# Reading a nanobody's interface with an archaeal RNA polymerase

The starting design is a nanobody lying across a helix and a neighbouring strand of its target, a DNA-directed RNA polymerase sequence, possibly a single domain, from Candidatus Altarchaeota.

Target: MSDEDLNTNNITIDESGKSVTVRVNPKLYKVHVIMRAADELIDDNHIIINGDPEKSIIVKFISKKDEVTREELLKTAYEFNTLLVAISGKG

Starting nanobody: EVQLVESGGGLVQPGGSLTLSCAASGFTFSNYDMAWYRQAPGKKRELVAGVSGSGIILYMDSVKGRFTISRDNAKNSVYLQMNSLRAEDTAVYYCAAHDTYSPGKLYWGQGTLVTVSS

In silico complex, binder last:
Amino acid sequence: MSDEDLNTNNITIDESGKSVTVRVNPKLYKVHVIMRAADELIDDNHIIINGDPEKSIIVKFISKKDEVTREELLKTAYEFNTLLVAISGKG
Amino acid sequence: EVQLVESGGGLVQPGGSLTLSCAASGFTFSNYDMAWYRQAPGKKRELVAGVSGSGIILYMDSVKGRFTISRDNAKNSVYLQMNSLRAEDTAVYYCAAHDTYSPGKLYWGQGTLVTVSS
């Protein structure tokens, strides 16, 4: 299994450095789980969700800060992935 | 008990528009995530659009730019405005709700038929 198959390999930071995108497999996480996880991060981010239900759901977090670091964007993506697991496992 | 009732389906020409409505009862509406799904003959039910309790909106790529989901918490209702309709949008459309205090449960309406045909 390549590193590209790991959950962390589904994270992309925009070339501008202002947003992070997380690709979610809709066969692993139902839409309500994705929305609840994203909802926990709405205070600090503008959130755009799009996707193809046969392939992937794309969640884009655009930081509300004027200056955001790559580390901060990665933390947002990791927190989102953690929330997906937590919400899905807790029901 | 949770009840979801869809309405607004019908026959429409390609390029036309329809508004679907879903009236909800039996729960505190503002605490629920709402979604529209559709199922064409011989196909799996697929997600179309969703809106969270806090207002986060999701669209699938097949409908992005043509469909608009909205909710009205005062009327306990969710809507799907469908513009620029195409033959491939023909399906039974279902309203869905996630019960925030009963983990993992999706509630479904009975569906409303949308037919896009010349």

All structures and binding effects here are computed, not measured, and may be mistaken. Numbering runs sequentially along each chain, without an antibody scheme.

Of the binder's three recognition loops, CDR1 to CDR3, the second supplies much of the contact. Its Ser54 hydrogen-bonds to target Asp39, Ile56 nestles between helix and strand, Leu58 rests on target Ile49, and the Tyr59 backbone pairs with target Ile49 and Gly51. In CDR3, His98 hydrogen-bonds to target His32 and Pro103 meets target Gly91. The framework covers target Val31 and the loop following the strand.

Each variant makes substitutions in the reference, meaning the best binder design so far.

## The helical face

What follows from changing glycine 53 to alanine, isoleucine 56 to valine and leucine 106 to glutamate?

Prediction: Binding is essentially unchanged, and the starting design remains the reference. The shorter Val56 loses target Ala38 but keeps its other partners. Ala53 grazes target Asp39, which gains a hydrogen bond from binder Ser52, and Glu106 gives up a marginal contact. Small gains and losses may cancel.

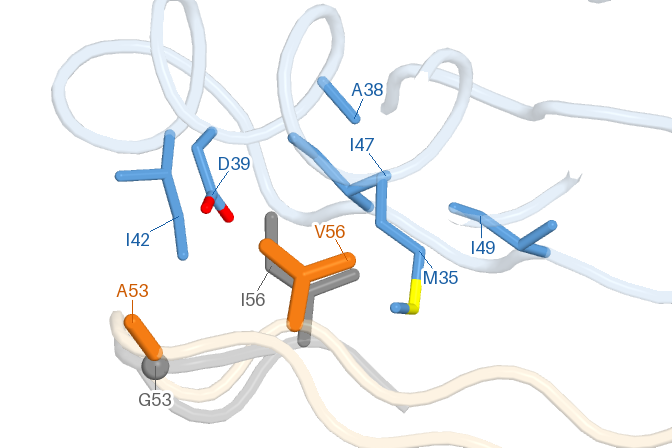
Isoleucine 56 to valine and glycine 53 to alanine near target Ala38 and Asp39, with old side chains gray, new ones orange and target residues blue. In every panel, a dashed line is a polar contact in that particular model; the text counts only contacts that most of the models share.

What about aspartate 33 to phenylalanine with proline 103 to leucine?

Prediction: The pair is expected to enhance affinity and becomes the reference. Asp33 only skimmed the helix, whereas Phe33 lies against target Val31 and Met35. Position 103 trades target Gly91 for His32, and binder Ser52 bonds to target Asp39. Covering a nonpolar patch with a ring plausibly helps, though neither substitution is tested alone.

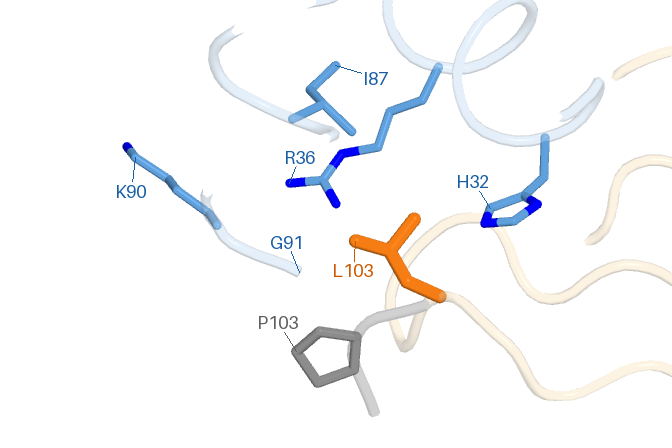
Proline 103 to leucine, with target His32, Ile87 and Gly91.

How do phenylalanine 33 to tyrosine, serine 52 to asparagine and leucine 58 to isoleucine fare?

Prediction: This is a poorer predicted binder, so the reference stays. Tyr33 loses target Val31, and Asn52 rests on target Met35 without serine's hydrogen bond to target Asp39. Ile58 reaches more nonpolar surface, apparently too little to compensate.

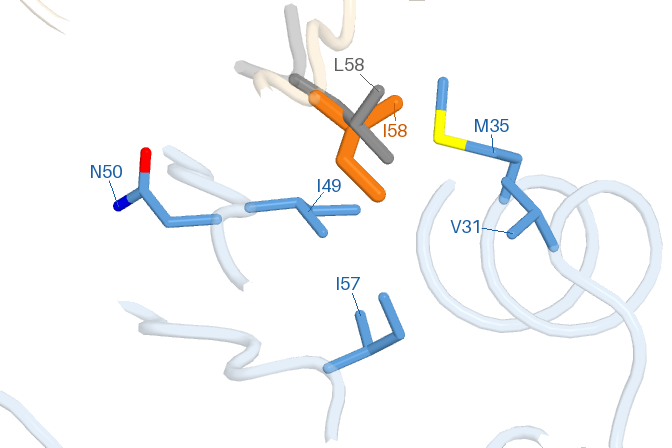
Leucine 58 to isoleucine among target Val31, Met35, Ile49 and Ile57.

## CDR2 and its neighbours

Suppose we change serine 54 to aspartate and leucine 58 to tyrosine?

Prediction: Binding is greatly reduced, and the variant is set aside. It cannot be placed reliably, so we reason from the old contacts. Asp54 would bring a negative charge to target Asp39, serine's former partner, and Tyr58 might crowd target Ile49.

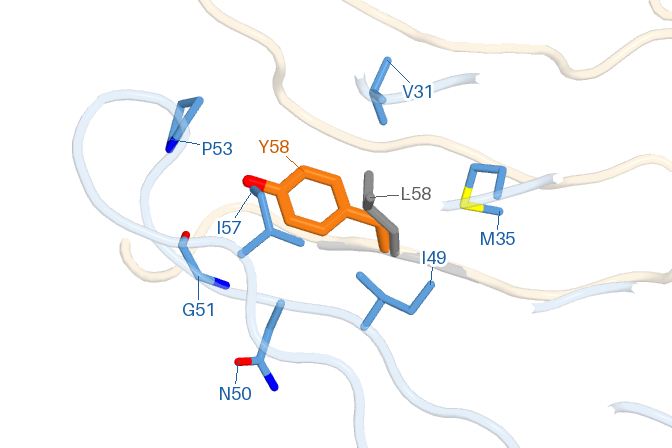
Leucine 58 to tyrosine, laid onto the reference pose near target Ile49 and Pro53.

And phenylalanine 33 to proline, leucine 58 to asparagine and tyrosine 59 to alanine?

Prediction: These are expected to reduce affinity sharply and are dropped. No dependable pose emerges. Phe33 and Leu58 covered target Val31, Met35 and Ile49, so lost nonpolar packing is a reasonable suspect. Tyr59 bonded through its backbone, which alanine could in principle still do.

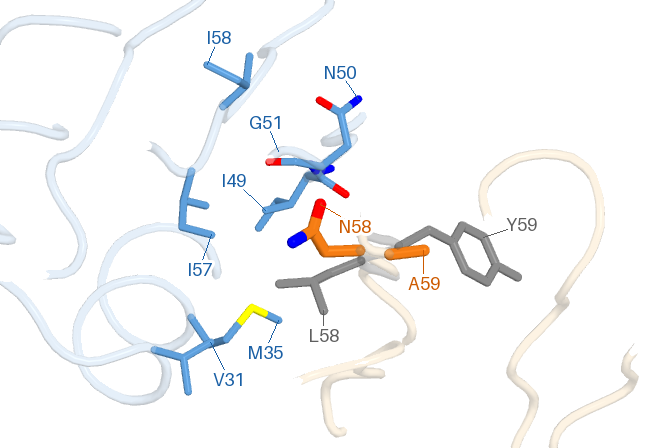
Leucine 58 to asparagine and tyrosine 59 to alanine, overlaid on the reference pose by target Ile49 and Gly51.

What would you expect from phenylalanine 33 to arginine, serine 54 to asparagine and isoleucine 56 to tyrosine?

Prediction: The variant is a far poorer predicted binder, and the reference holds. Its placement is uncertain. Arginine would put charge on the patch Phe33 covered, and tyrosine may be too bulky for isoleucine's niche between helix and strand.

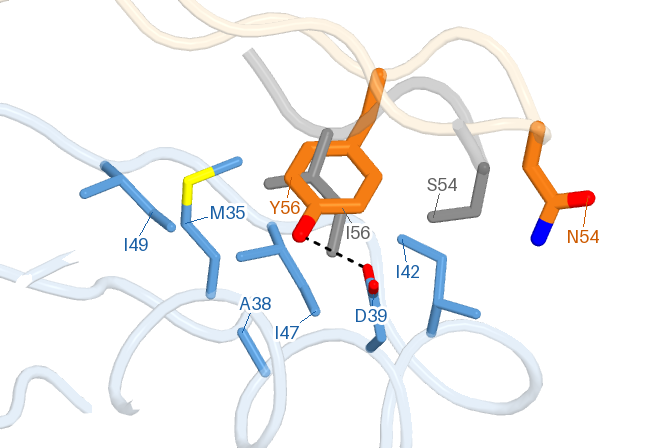
Isoleucine 56 to tyrosine and serine 54 to asparagine, with target Asp39, Ile42 and Ile47.

What if we return phenylalanine 33 to aspartate and change threonine 100 to leucine?

Prediction: Binding falls steeply, so neither is kept. The ring that covered target Val31 and Met35 is gone, and no trustworthy pose shows whether Leu100 meets target Arg36, which threonine brushed. The starting design did dock with Asp33, so aspartate alone may not explain the result.

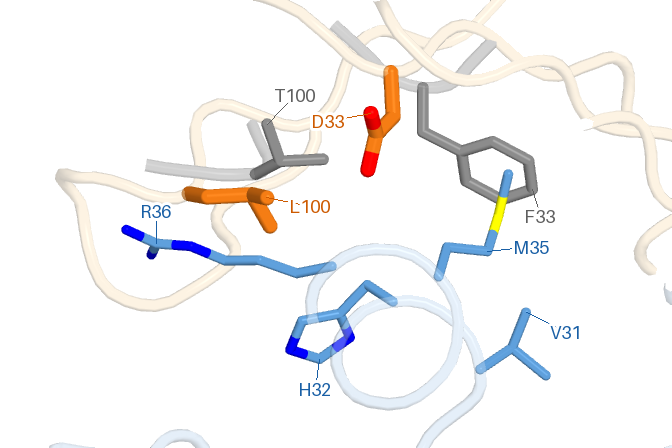
Phenylalanine 33 to aspartate and threonine 100 to leucine, beside target Val31, Met35 and Arg36.

Where do serine 54 to glycine, isoleucine 56 to leucine and threonine 100 to valine take us?

Prediction: Together they are predicted to boost binding greatly, giving a new reference. Gly54 bonds to target Asp39 through its backbone, so the serine hydroxyl seems dispensable. Leu56 leaves target Met35 and Asp39 but keeps Ala38, Ile42, Ile47 and Ile49. Val100 settles against target Arg36, whose long carbon stem can accept a nonpolar partner. Binder Leu47 and Leu58 gain target Pro53, while binder Asp61 loses its bonds to target Gly51. A better overall fit may outweigh that loss.

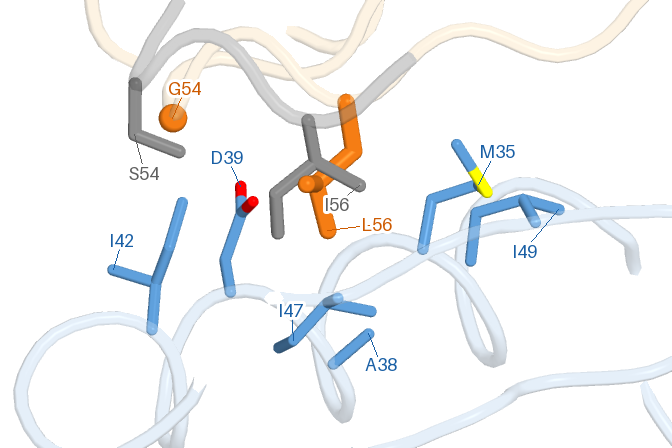
Isoleucine 56 to leucine and serine 54 to glycine, with target Ala38, Asp39 and Ile42.

How does the target receive phenylalanine 33 to histidine, serine 52 to asparagine and leucine 56 to tyrosine?

Prediction: Binding is much reduced, and the reference stands. Without a reliable pose, the causes are conjecture. Histidine offers target Val31 and Met35 a more polar ring, asparagine may again forfeit the bond to target Asp39, and tyrosine may overfill leucine's niche.

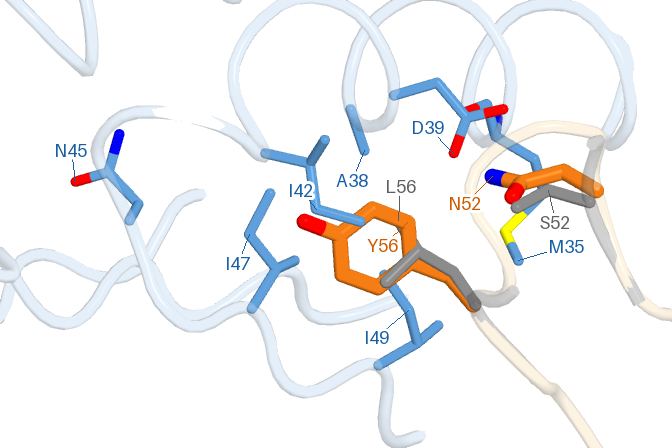
Leucine 56 to tyrosine and serine 52 to asparagine, placed on the reference pose near target Met35, Asp39 and Ile42.

## CDR3 and the flanks of CDR2

What comes of histidine 98 to leucine, tyrosine 101 to tryptophan and leucine 103 to methionine?

Prediction: The set is predicted to diminish binding and is not adopted. Trp101 reaches target Arg36 and Lys90, where tyrosine had no lasting contact, and Met103 meets target Gly91 as leucine does in this reference. Leu98 still touches target His32 but cannot make histidine's hydrogen bond, which may matter more than the added packing.

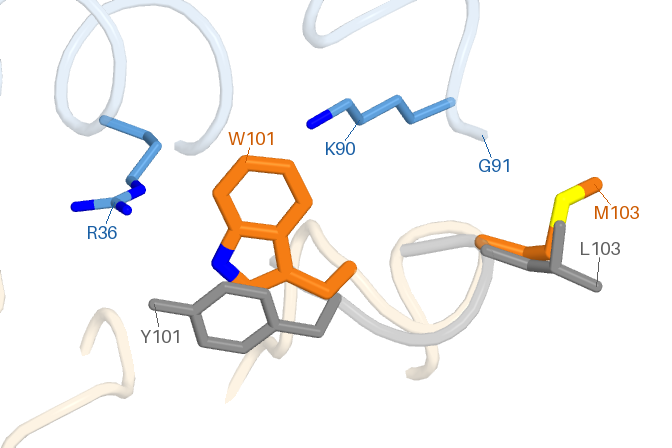
Tyrosine 101 to tryptophan and leucine 103 to methionine, with target Arg36, Lys90 and Gly91.

Next, what of leucine 58 to tryptophan with leucine 103 to threonine?

Prediction: Expect a large loss of affinity, leaving the reference in place. Trp58 keeps target Ile49 and Pro53 and adds a hydrogen bond to the target Gly51 backbone. Yet Thr103 loses target Gly91, binder Phe33 loses target Val31, and the framework releases target Pro53. The large ring may gain contacts at its neighbours' expense.

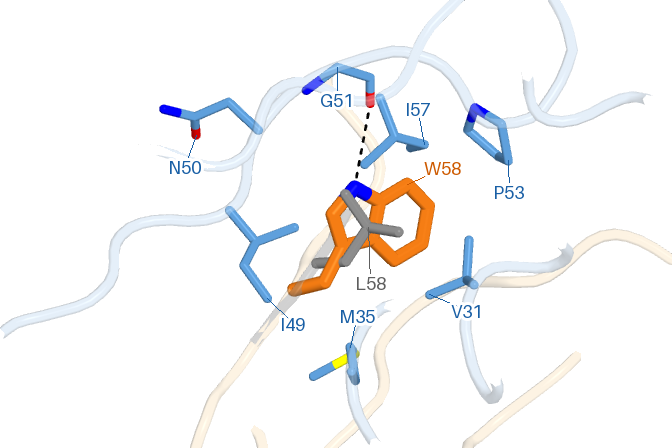
Leucine 58 to tryptophan, near target Met35, Ile49, Gly51 and Pro53.

How would you judge leucine 56 to valine, isoleucine 57 to threonine and histidine 98 to aspartate?

Prediction: This much poorer predicted binder is discarded. The nanobody shifts, with Val56 touching more of the helix and Thr57 pairing backbones with target Ile49. Asp98, however, loses the hydrogen bond to target His32, and binder Phe33 and Leu47 shed contacts. Since valine was tolerated earlier, suspicion leans toward Asp98.

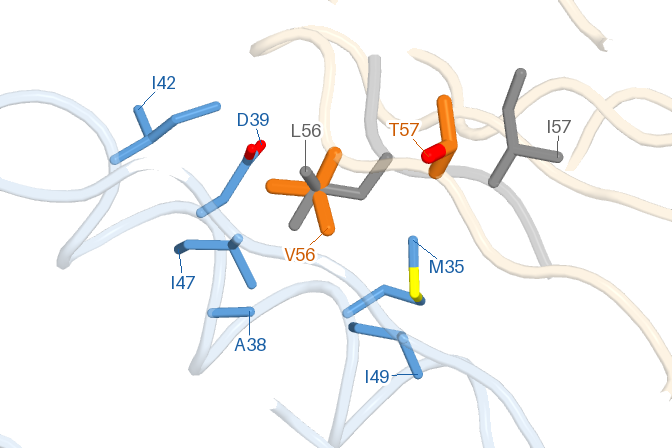
Leucine 56 to valine and isoleucine 57 to threonine, with target Met35, Ile42 and Ile49.

What happens with serine 52 to isoleucine, glycine 55 to alanine and tyrosine 101 to arginine?

Prediction: Binding is strongly reduced, and none carries forward. Ile52 lies on the helix but has no hydroxyl for target Asp39. The pose moves, and binder Gly54 also loses its bond to that aspartate. Ala55 makes no lasting contact, and Arg101 only grazes target Arg36. Covering a carboxylate while removing its partners is probably costly.

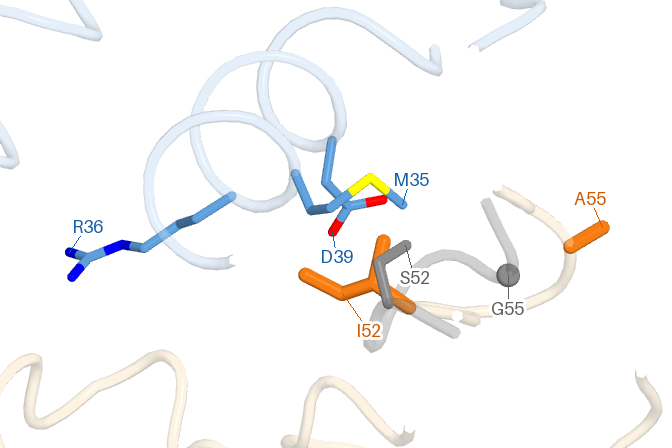
Serine 52 to isoleucine and glycine 55 to alanine, beside target Met35, Arg36 and Asp39.

## Between rim and core

Do isoleucine 57 to threonine and aspartate 99 to asparagine help, hurt or do neither?

Prediction: Binding stays about level, and the reference is retained. Thr57, like isoleucine, only skims target Met35 and Ile49, while Asn99 just reaches target His32. Such light contacts seem to leave little at stake.

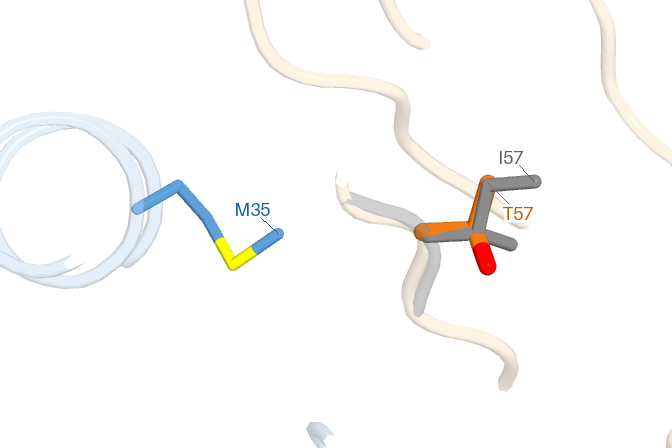
Isoleucine 57 to threonine, with target Met35.

And glycine 53 to isoleucine, aspartate 99 to asparagine and lysine 105 to leucine?

Prediction: Binding is improved, and this variant becomes the reference. The substituted residues' contacts do not explain why. Ile53 gives up glycine's backbone bond to target Asp39, Asn99 brushes target His32, and position 105 still has no steady partner. The benefit may be indirect: binder Tyr101 gains target Arg36, binder Leu103 gains target Val33, and binder Leu56 trades target Ile49 for Asp39.

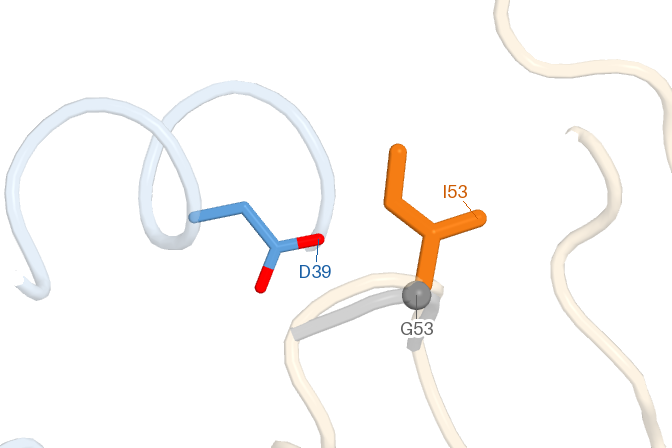
Glycine 53 to isoleucine, next to target Asp39.

What is the effect of valine 100 to phenylalanine with leucine 103 to asparagine?

Prediction: They are expected to reduce affinity greatly, so the reference remains. Phe100 still leans on target Arg36 but lacks valine's backbone bond, and binder Tyr101 loses that arginine. Asn103 abandons target Val33 and Ile87, nonpolar partners that probably suit an amide poorly.

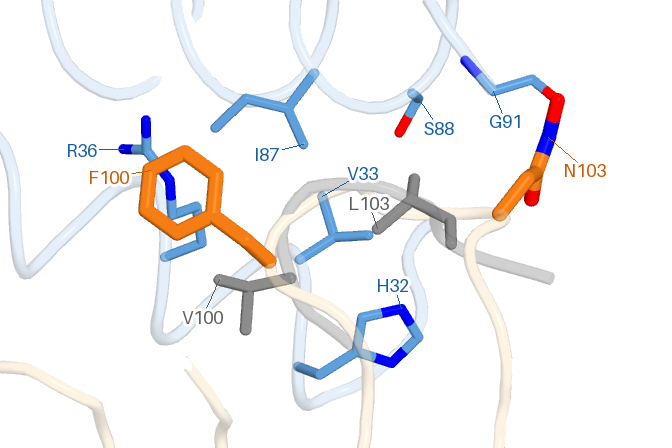
Leucine 103 to asparagine and valine 100 to phenylalanine, with target Val33, Arg36 and Ile87.

How about isoleucine 57 to tyrosine, tyrosine 59 to histidine and leucine 103 to phenylalanine?

Prediction: The result is a poorer predicted binder and is not kept. Positions 57 and 59 remain marginal. Phe103 holds target Ile87 but exchanges Val33 for Ser88, and binder Val100 loses its bond to target Arg36. The ring may nudge CDR3 out of place.

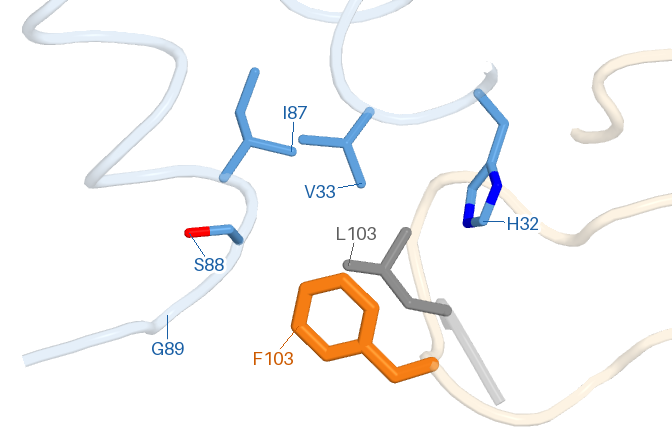
Leucine 103 to phenylalanine, among target Val33, Ile87 and Ser88.

What do leucine 56 to isoleucine and asparagine 99 to histidine do?

Prediction: They are predicted to diminish binding, and the reference is unchanged. Ile56 adds target Met35 and Ile49, the framework gains contacts, and His99 stays peripheral. Binder Leu103 does lose target Val33, but the contacts offer no clear explanation.

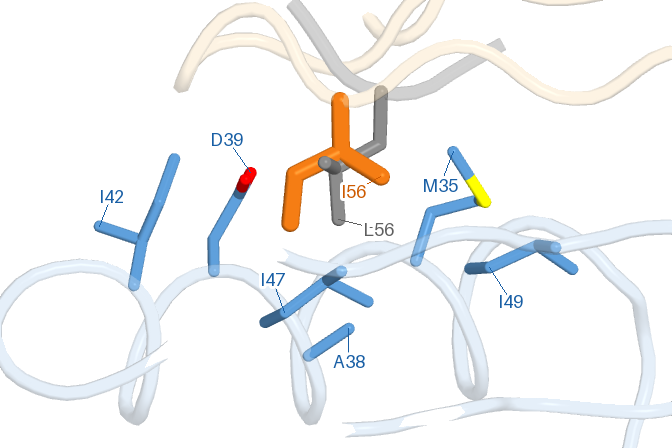
Leucine 56 to isoleucine, with target Met35, Ile42 and Ile49.

What follows from phenylalanine 33 to aspartate with valine 100 to threonine?

Prediction: Binding is far weaker, and the pair is rejected. Asp33 forms a salt bridge with target Arg36, but loses target Val31 and His32 and sits near the like-charged target Asp39. Thr100 still touches target Arg36 without the backbone bond. The salt bridge apparently cannot repay these costs.

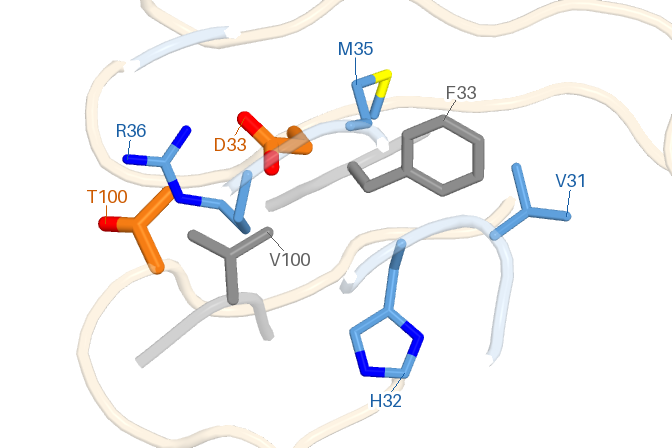
Phenylalanine 33 to aspartate and valine 100 to threonine, near target Val31, Met35 and Arg36.

## The whole interface

The best design, a far better predicted binder than the start, carries Phe33, Ile53, Gly54, Leu56, Asn99, Val100, Leu103 and Leu105, and its interface is modelled with confidence.

Final nanobody: EVQLVESGGGLVQPGGSLTLSCAASGFTFSNYFMAWYRQAPGKKRELVAGVSIGGLILYMDSVKGRFTISRDNAKNSVYLQMNSLRAEDTAVYYCAAHNVYSLGLLYWGQGTLVTVSS

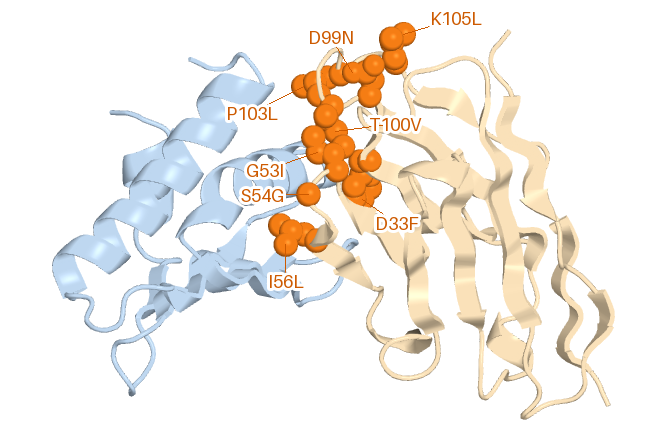
The final complex, with the target pale blue, the binder pale orange and side chains that differ from the start as orange spheres.

What does this target want? The predictions favor well-fitted nonpolar side chains around a few polar anchors, although substitutions made in groups leave individual credit uncertain. Binder Phe33 covers target Val31, His32 and Met35. Medium aliphatic residues suit binder positions 56 and 58, with Leu56 against target Ala38, Ile42 and Ile47, and Leu58 against target Met35, Ile49 and Pro53, supported by framework Leu47 and Met60. In CDR3, Val100 and Tyr101 meet target Arg36, while Leu103 covers target Val33 and Ile87.

For the anchors, the predictions favor small residues that hydrogen-bond to target Asp39, as binder Ser52 and Gly54 do, and histidine at binder position 98 against target His32. They disfavor variants with charged or polar residues at binder position 33, an acid at 54 or 98, larger side chains at 52, big rings at 56, 58 or 100, or small polar residues at 103. Extra contacts generally bring no predicted gain when they displace the ones that carry this interface.